Nanobody designs against an EthD family reductase

The target is an EthD family reductase from Chloroflexota, possibly one domain of it: MYKMVVLYTRPEDPEAFDAAYAEHLKLVEKVPGSAGYTVTKFNKTLAGQELYLMFEMRFASKEDMKTGMNSPEMAAVGKDSRRFSANLHSILLGAEE

The starting nanobody, numbered sequentially along its chain: QVQLVESGGGLVQPGGRLRLSCAASGFTEKFLLVQWYRQSPGTERELVAAIILSLDLTDYGDSVKGRFTISRDNAKTTVYLEMNSLKPEDTATYYCSATDLDNRYWGRGTQVTVSS

Modelled complex:
Amino acid sequence: MYKMVVLYTRPEDPEAFDAAYAEHLKLVEKVPGSAGYTVTKFNKTLAGQELYLMFEMRFASKEDMKTGMNSPEMAAVGKDSRRFSANLHSILLGAEE
Amino acid sequence: QVQLVESGGGLVQPGGRLRLSCAASGFTEKFLLVQWYRQSPGTERELVAAIILSLDLTDYGDSVKGRFTISRDNAKTTVYLEMNSLKPEDTATYYCSATDLDNRYWGRGTQVTVSS
């Protein structure tokens, strides 16, 4: 499995963030090649920098990841994500081992 | 073989502007990320600007925010760095870096000199 991971820091208004993020996910669902996504909200930090939310999109193959990452649908997701730029921590690509 | 070629460097006066270009050749896959770095002699390379091509998102180093703009030509795999309000401190070799899913590639650099 190949993954795209996005990490966010805690927003000043979590309710507004969550509502906006729910609308954002409607665009995420249109991305081709995706094997699905998950959203994790963190409620405790045991060590390190506090993070609020993790988004993960999975791809079954490198070719599926290329399809999704090169799509106009992913570009639309990226454009909409500018609404969350104050809390954007990291965007990561990787593979499950 | 992938080659990245920077162009547009030169000598300018303080307050001037330049536009750098990064063009790719020999590449058959799309890049996910293009970055501009700069380096002065005796220093480490400093990230100047980045564009995440797959997401159409940009980011900048603190020293250049508001003065530099990274952009791309959607019809070509060319990425630009528009540099405005140039200062002597911006004098460096500017390098383009491009990243696909497997590899990171570097250009040979273009010199920018800001001097009266």

Every structure and effect described here comes from computational prediction rather than measurement.

With L55Y + L57A + L101I, the first design is predicted to bind much more loosely than the starting nanobody, which remains the parent (the best design so far). In the parent, CDR2 residue L55 rests against target M4, M74, G78 and I91, and its neighbor L57 against target G78 and R82. L101 in CDR3 lies along target K62, M65 and K66. The new design cannot be placed reliably on the target. Tyrosine may crowd its site and alanine may leave a gap, but no single swap can be blamed.

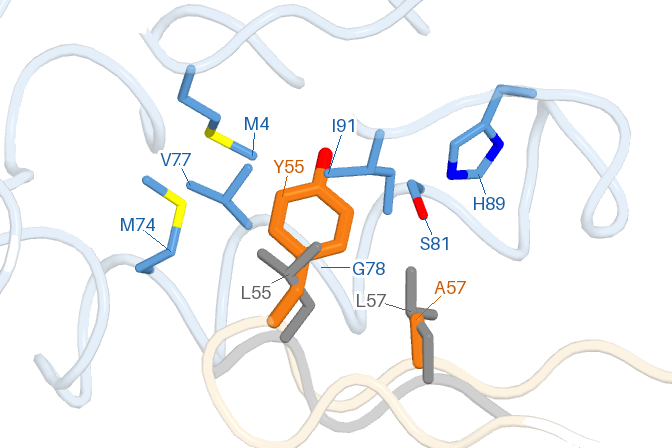
L55Y and L57A near target M4, M74, G78 and I91, with old side chains gray, new ones orange and target residues blue. Throughout, dashed lines are the polar contacts of just the one model drawn; a bond that most other predictions lack is treated as absent in the text.

Following E29Y + L32Y + I52W, the complex shows severely impaired predicted binding. In CDR1 of the parent, E29 forms a salt bridge with target K66, while L32 only grazes target M69, N70 and L93. I52 in CDR2 brushes target I91. The swaps remove a charge pair and add three large rings, perhaps more than the interface can hold, although the modelled arrangement is too uncertain to show this.

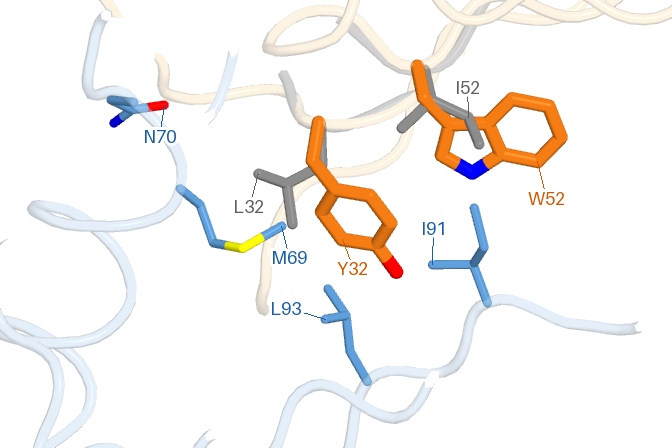
I52W and L32Y, laid onto the parent's pose, near target M69, N70, I91 and L93.

Judged against the parent, S54N + L57I + N103D confers improved predicted binding. S54 in CDR2 simply rests on target M69, whereas N54 hydrogen-bonds to the backbone of target M69 and S71 and also sits against target N70 and A75. The longer asparagine side chain ends in an amide, well suited to exposed backbone groups. Position 57 trades target G78 and R82 for the hydrophobic I91, and position 103 in CDR3 makes no lasting contact before or after. The gain comes even though L55 loses target M4 and I91, and D56 loses a backbone hydrogen bond to target R82. All three swaps carry forward in the new parent.

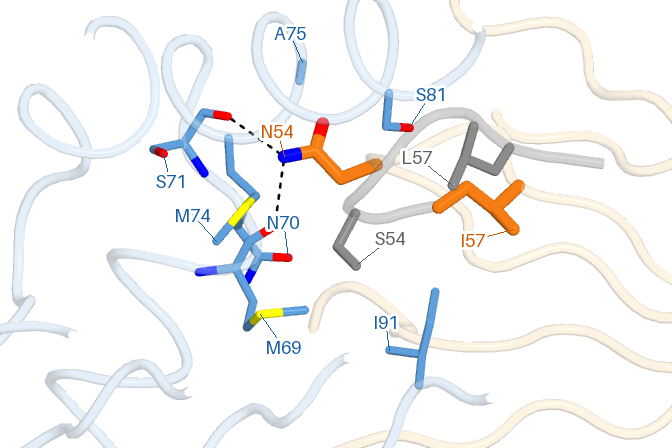
S54N and L57I with target M69, N70, S71, A75 and I91.

The predicted outcome of I52M + L55F + I57F for target engagement is a large loss. The parent's I52 and I57 both lean on target I91, and L55 covers target M74 and G78. All three replacements are still hydrophobic, yet no dependable complex emerges. This suggests that CDR2 needs the right shape as well as nonpolar character.

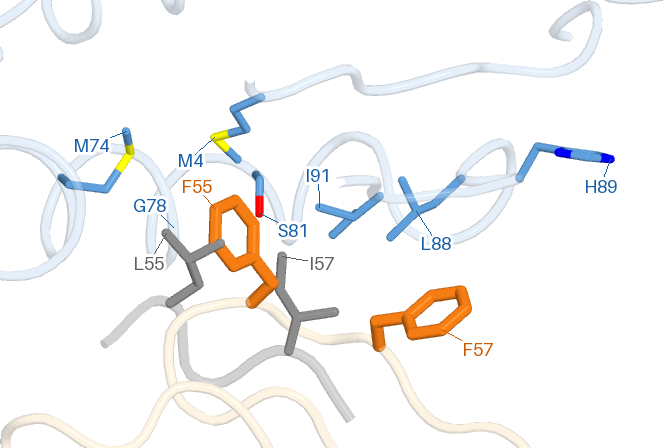
L55F and I57F near target M74, G78, L88 and I91.

With K30R + L55T + L101E, the nanobody is expected to bind far more loosely. K30 in CDR1 normally touches target N70, and arginine keeps its charge. The other swaps put polar groups where leucines meet target methionines, M74 for L55 and M65 for L101. Glutamate might seem a match for target K62 and K66, but leucine can use the nonpolar stems of those lysines. Lost hydrophobic packing is a plausible cause, with no trustworthy structure to check it against.

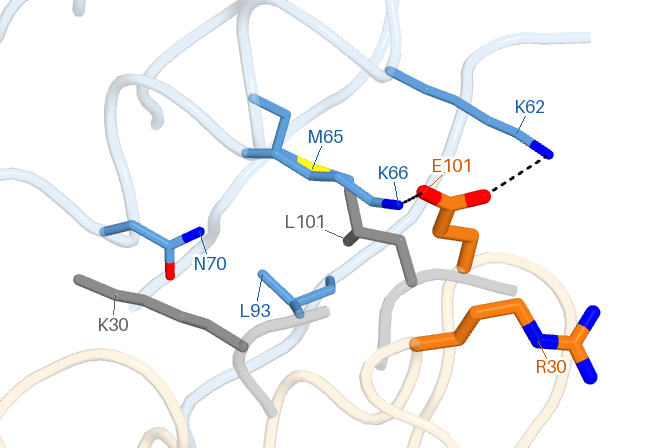
L101E and K30R near target K62, M65, K66 and N70.

Following I57L, the complex shows impaired predicted binding. I57 sits firmly against target I91, while leucine only skims target S81 and I91. The two side chains are the same size, so the difference probably lies in isoleucine branching closer to the backbone. Because this swap restores the starting residue on its own, it also supports L57I as a contributor to the earlier gain.

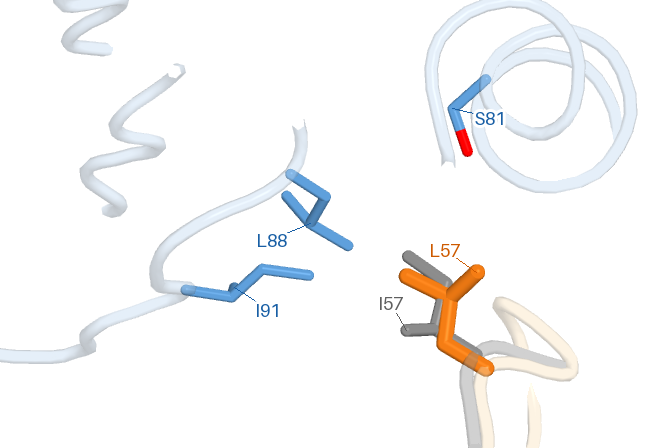
I57L beside target S81, L88 and I91.

Relative to the parent, N54S + L101I + D102P confers greatly diminished binding in the prediction. The swaps remove the amide with which N54 reaches the target backbone, reshape the side chain lying on target K62, M65 and K66, and delete the salt bridge between D102 and target K62. Proline also restricts the CDR3 backbone. The design has no well-defined position on the target, and these possible costs cannot be separated.

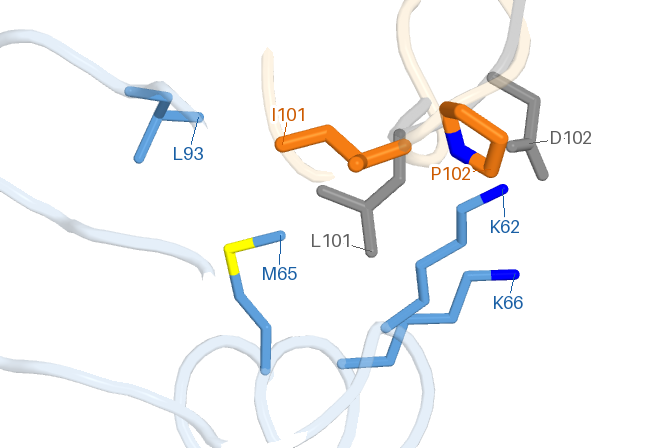
L101I and D102P near target K62, M65 and K66.

For L32F + I52R + I57F, the computed outcome is a large loss of engagement. In this parent, L32 sits against target M69, and I52 and I57 share target I91. Arginine brings a charge to that nonpolar contact, and both phenylalanines need more room than the residues they replace. Either could disrupt the fit, but the modelling does not settle on a complex.

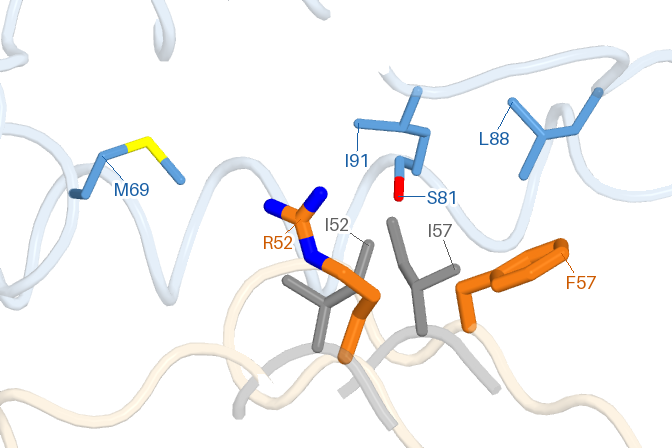
I57F and I52R near target M69, S81, L88 and I91.

With D100F, the design is predicted to bind more loosely. D100 in CDR3 has no consistent contact with the target. Phenylalanine reaches target M65 and K66, but L101 loses its own contact with K66. The ring seems to compete with its neighbor for the same surface, so the added contact does not amount to a better interface.

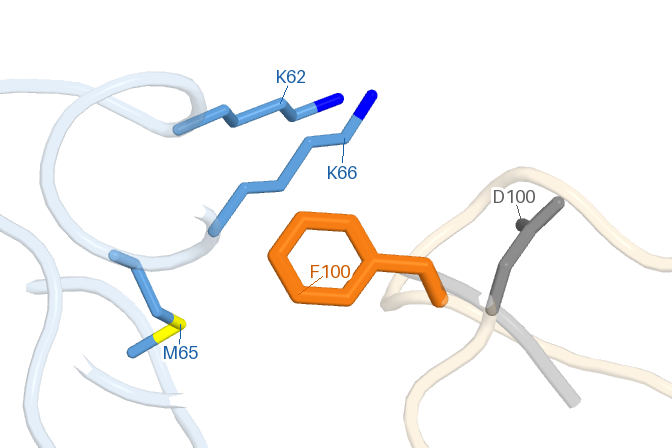
D100F beside target K62, M65 and K66.

Following L55M, the complex shows improved predicted binding, and this design becomes the parent. Methionine covers the same target residues as leucine, M74 and G78. The difference appears next door, where the salt bridge from D56 to target R82, also seen in the starting design, is regained. Glycine leaves a shallow spot on the target helix, and a flexible, unbranched side chain may settle there in a way that positions D56 better.

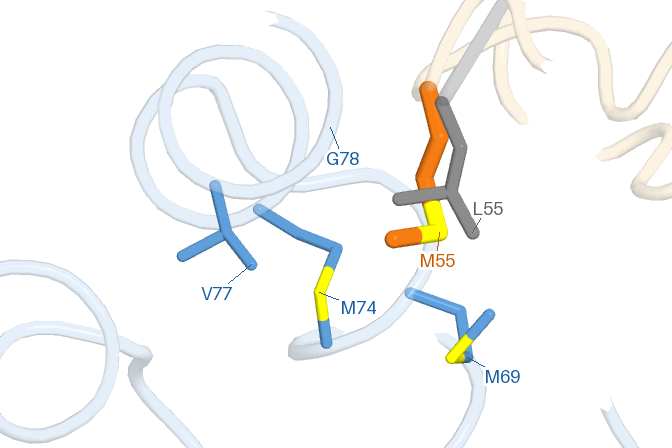
L55M with target M69, M74, V77 and G78.

Judged against this new parent, F31I + L32V + D100F confers diminished predicted binding. Little changes in CDR1, where position 31 still just brushes target N70 and V32 keeps the contact with target M69. F100 lies on target K62, M65 and K66, while L101 gains target Y2 but again loses K66. The pattern resembles the earlier D100F design, although the CDR1 swaps may also contribute.

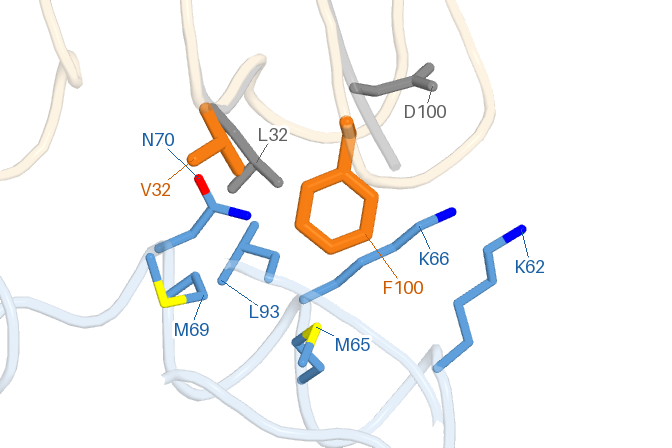
L32V and D100F near target K62, M65, K66 and M69.

The outcome of D100F alone, now on the M55 parent, is a predicted loss of engagement. Where aspartate makes no regular contact, the ring meets target K66, and L101 once more gives up that residue. Seeing this exchange on both parents strengthens the inference that a bulky residue at 100 disturbs a more useful contact at 101.

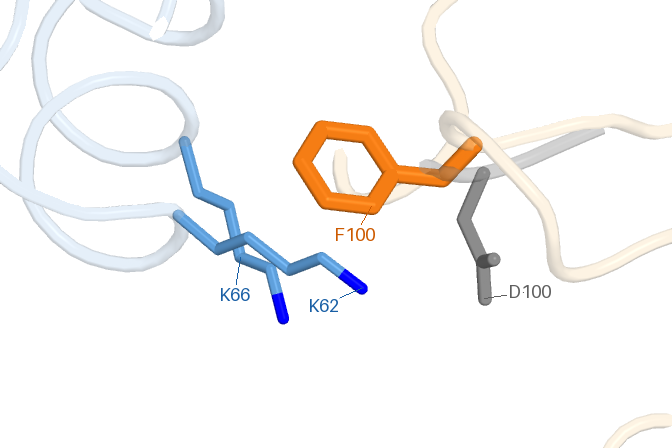
D100F beside target K62 and K66.

With D102S, the nanobody is expected to bind more loosely. The salt bridge from D102 to target K62 gives way to a glancing contact. Serine is polar, but it is short and uncharged, so it probably cannot replace a carboxylate paired with a lysine.

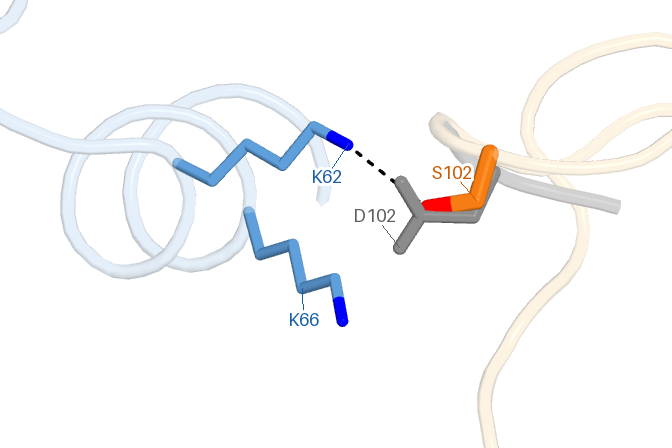
D102S beside target K62 and K66.

Following D102M, the complex shows severely impaired predicted binding. Methionine also loses the salt bridge and hardly reaches target K62. With both a small polar residue and a longer nonpolar one falling short, negative charge looks like the important feature here. The contacts do not explain why methionine costs more than serine.

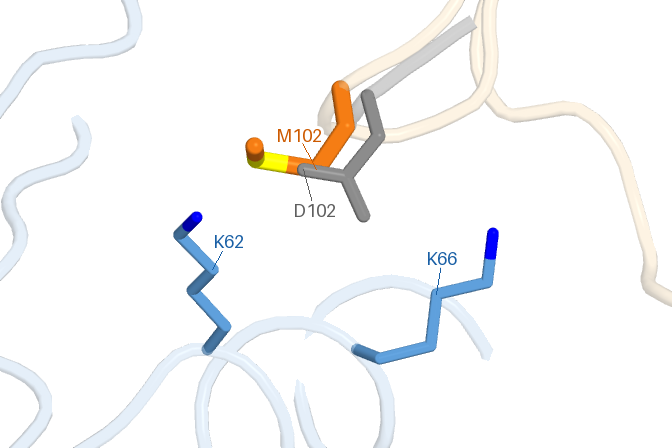
D102M beside target K62 and K66.

Compared with the parent, F31A + N54T + M55Q confers greatly diminished predicted binding. F31 has only a marginal contact with target N70, but the other swaps alter central CDR2 residues. Threonine probably lacks the reach of N54 toward the backbone of target M69 and S71. Glutamine is about as long as methionine but brings a polar tip to target M74 and G78. No reliable complex is available to test either explanation.

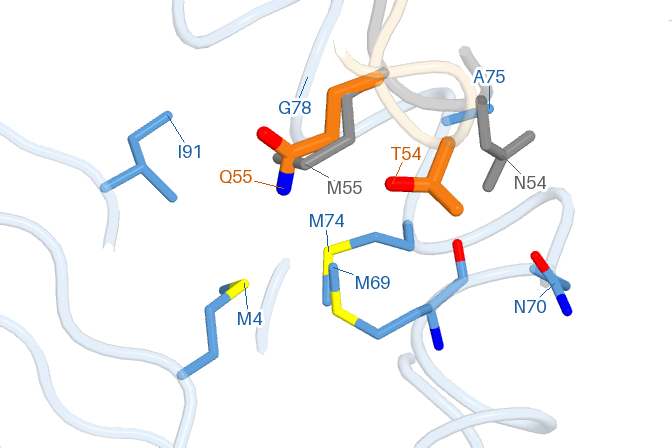
M55Q and N54T near target M69, N70, M74 and G78.

The predicted outcome of E29D + F31G + L101V for engagement is a large loss. In this parent, E29 no longer holds a steady contact and F31 only grazes target N70. After the swaps, D29 hydrogen-bonds to N70, and both G31 and K30 make backbone hydrogen bonds with it. V101 keeps target K62, M65 and K66. The contacts therefore do not account for the result, though glycine may loosen CDR1 and the smaller valine may fit less snugly.

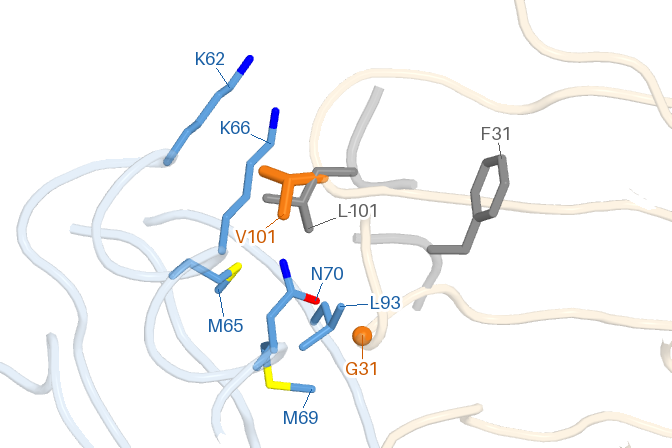
L101V and F31G near target K62, M65, K66 and N70.

The best design overall carries S54N + L55M + L57I + N103D. It has a confidently modelled interface and is predicted to bind far better than the starting nanobody: QVQLVESGGGLVQPGGRLRLSCAASGFTEKFLLVQWYRQSPGTERELVAAIILNMDITDYGDSVKGRFTISRDNAKTTVYLEMNSLKPEDTATYYCSATDLDDRYWGRGTQVTVSS

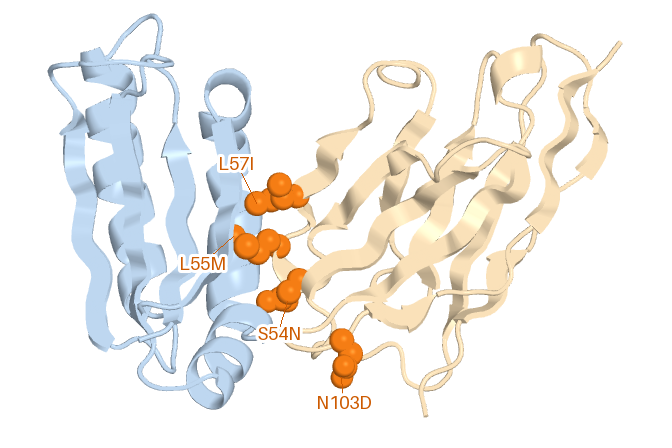
The whole final complex, with the target pale blue, the nanobody pale orange and the side chains that differ from the start as orange spheres.

Against this target, the predictions favor aliphatic and methionine packing supported by a few well-placed polar groups. In the binder's CDR2, that means asparagine at 54 for the backbone of target M69 and S71, methionine at 55 over target M74 and G78, aspartate at 56 for target R82, and isoleucines at 52 and 57 against target I91. L32 in CDR1 covers target M69. In CDR3, they favor leucine at 101 along target K62, M65 and K66, with a negative charge at 102 to pair with K62.

Single swaps argue against phenylalanine at 100, leucine at 57 and uncharged residues at 102. Aromatic residues at 32, 52, 55 or 57, polar residues at 55 and replacements for L101 also look risky, but they appear only in combinations, so that evidence is weaker. Extra contacts alone, whether from position 100 or around target N70, are not enough to improve predicted binding.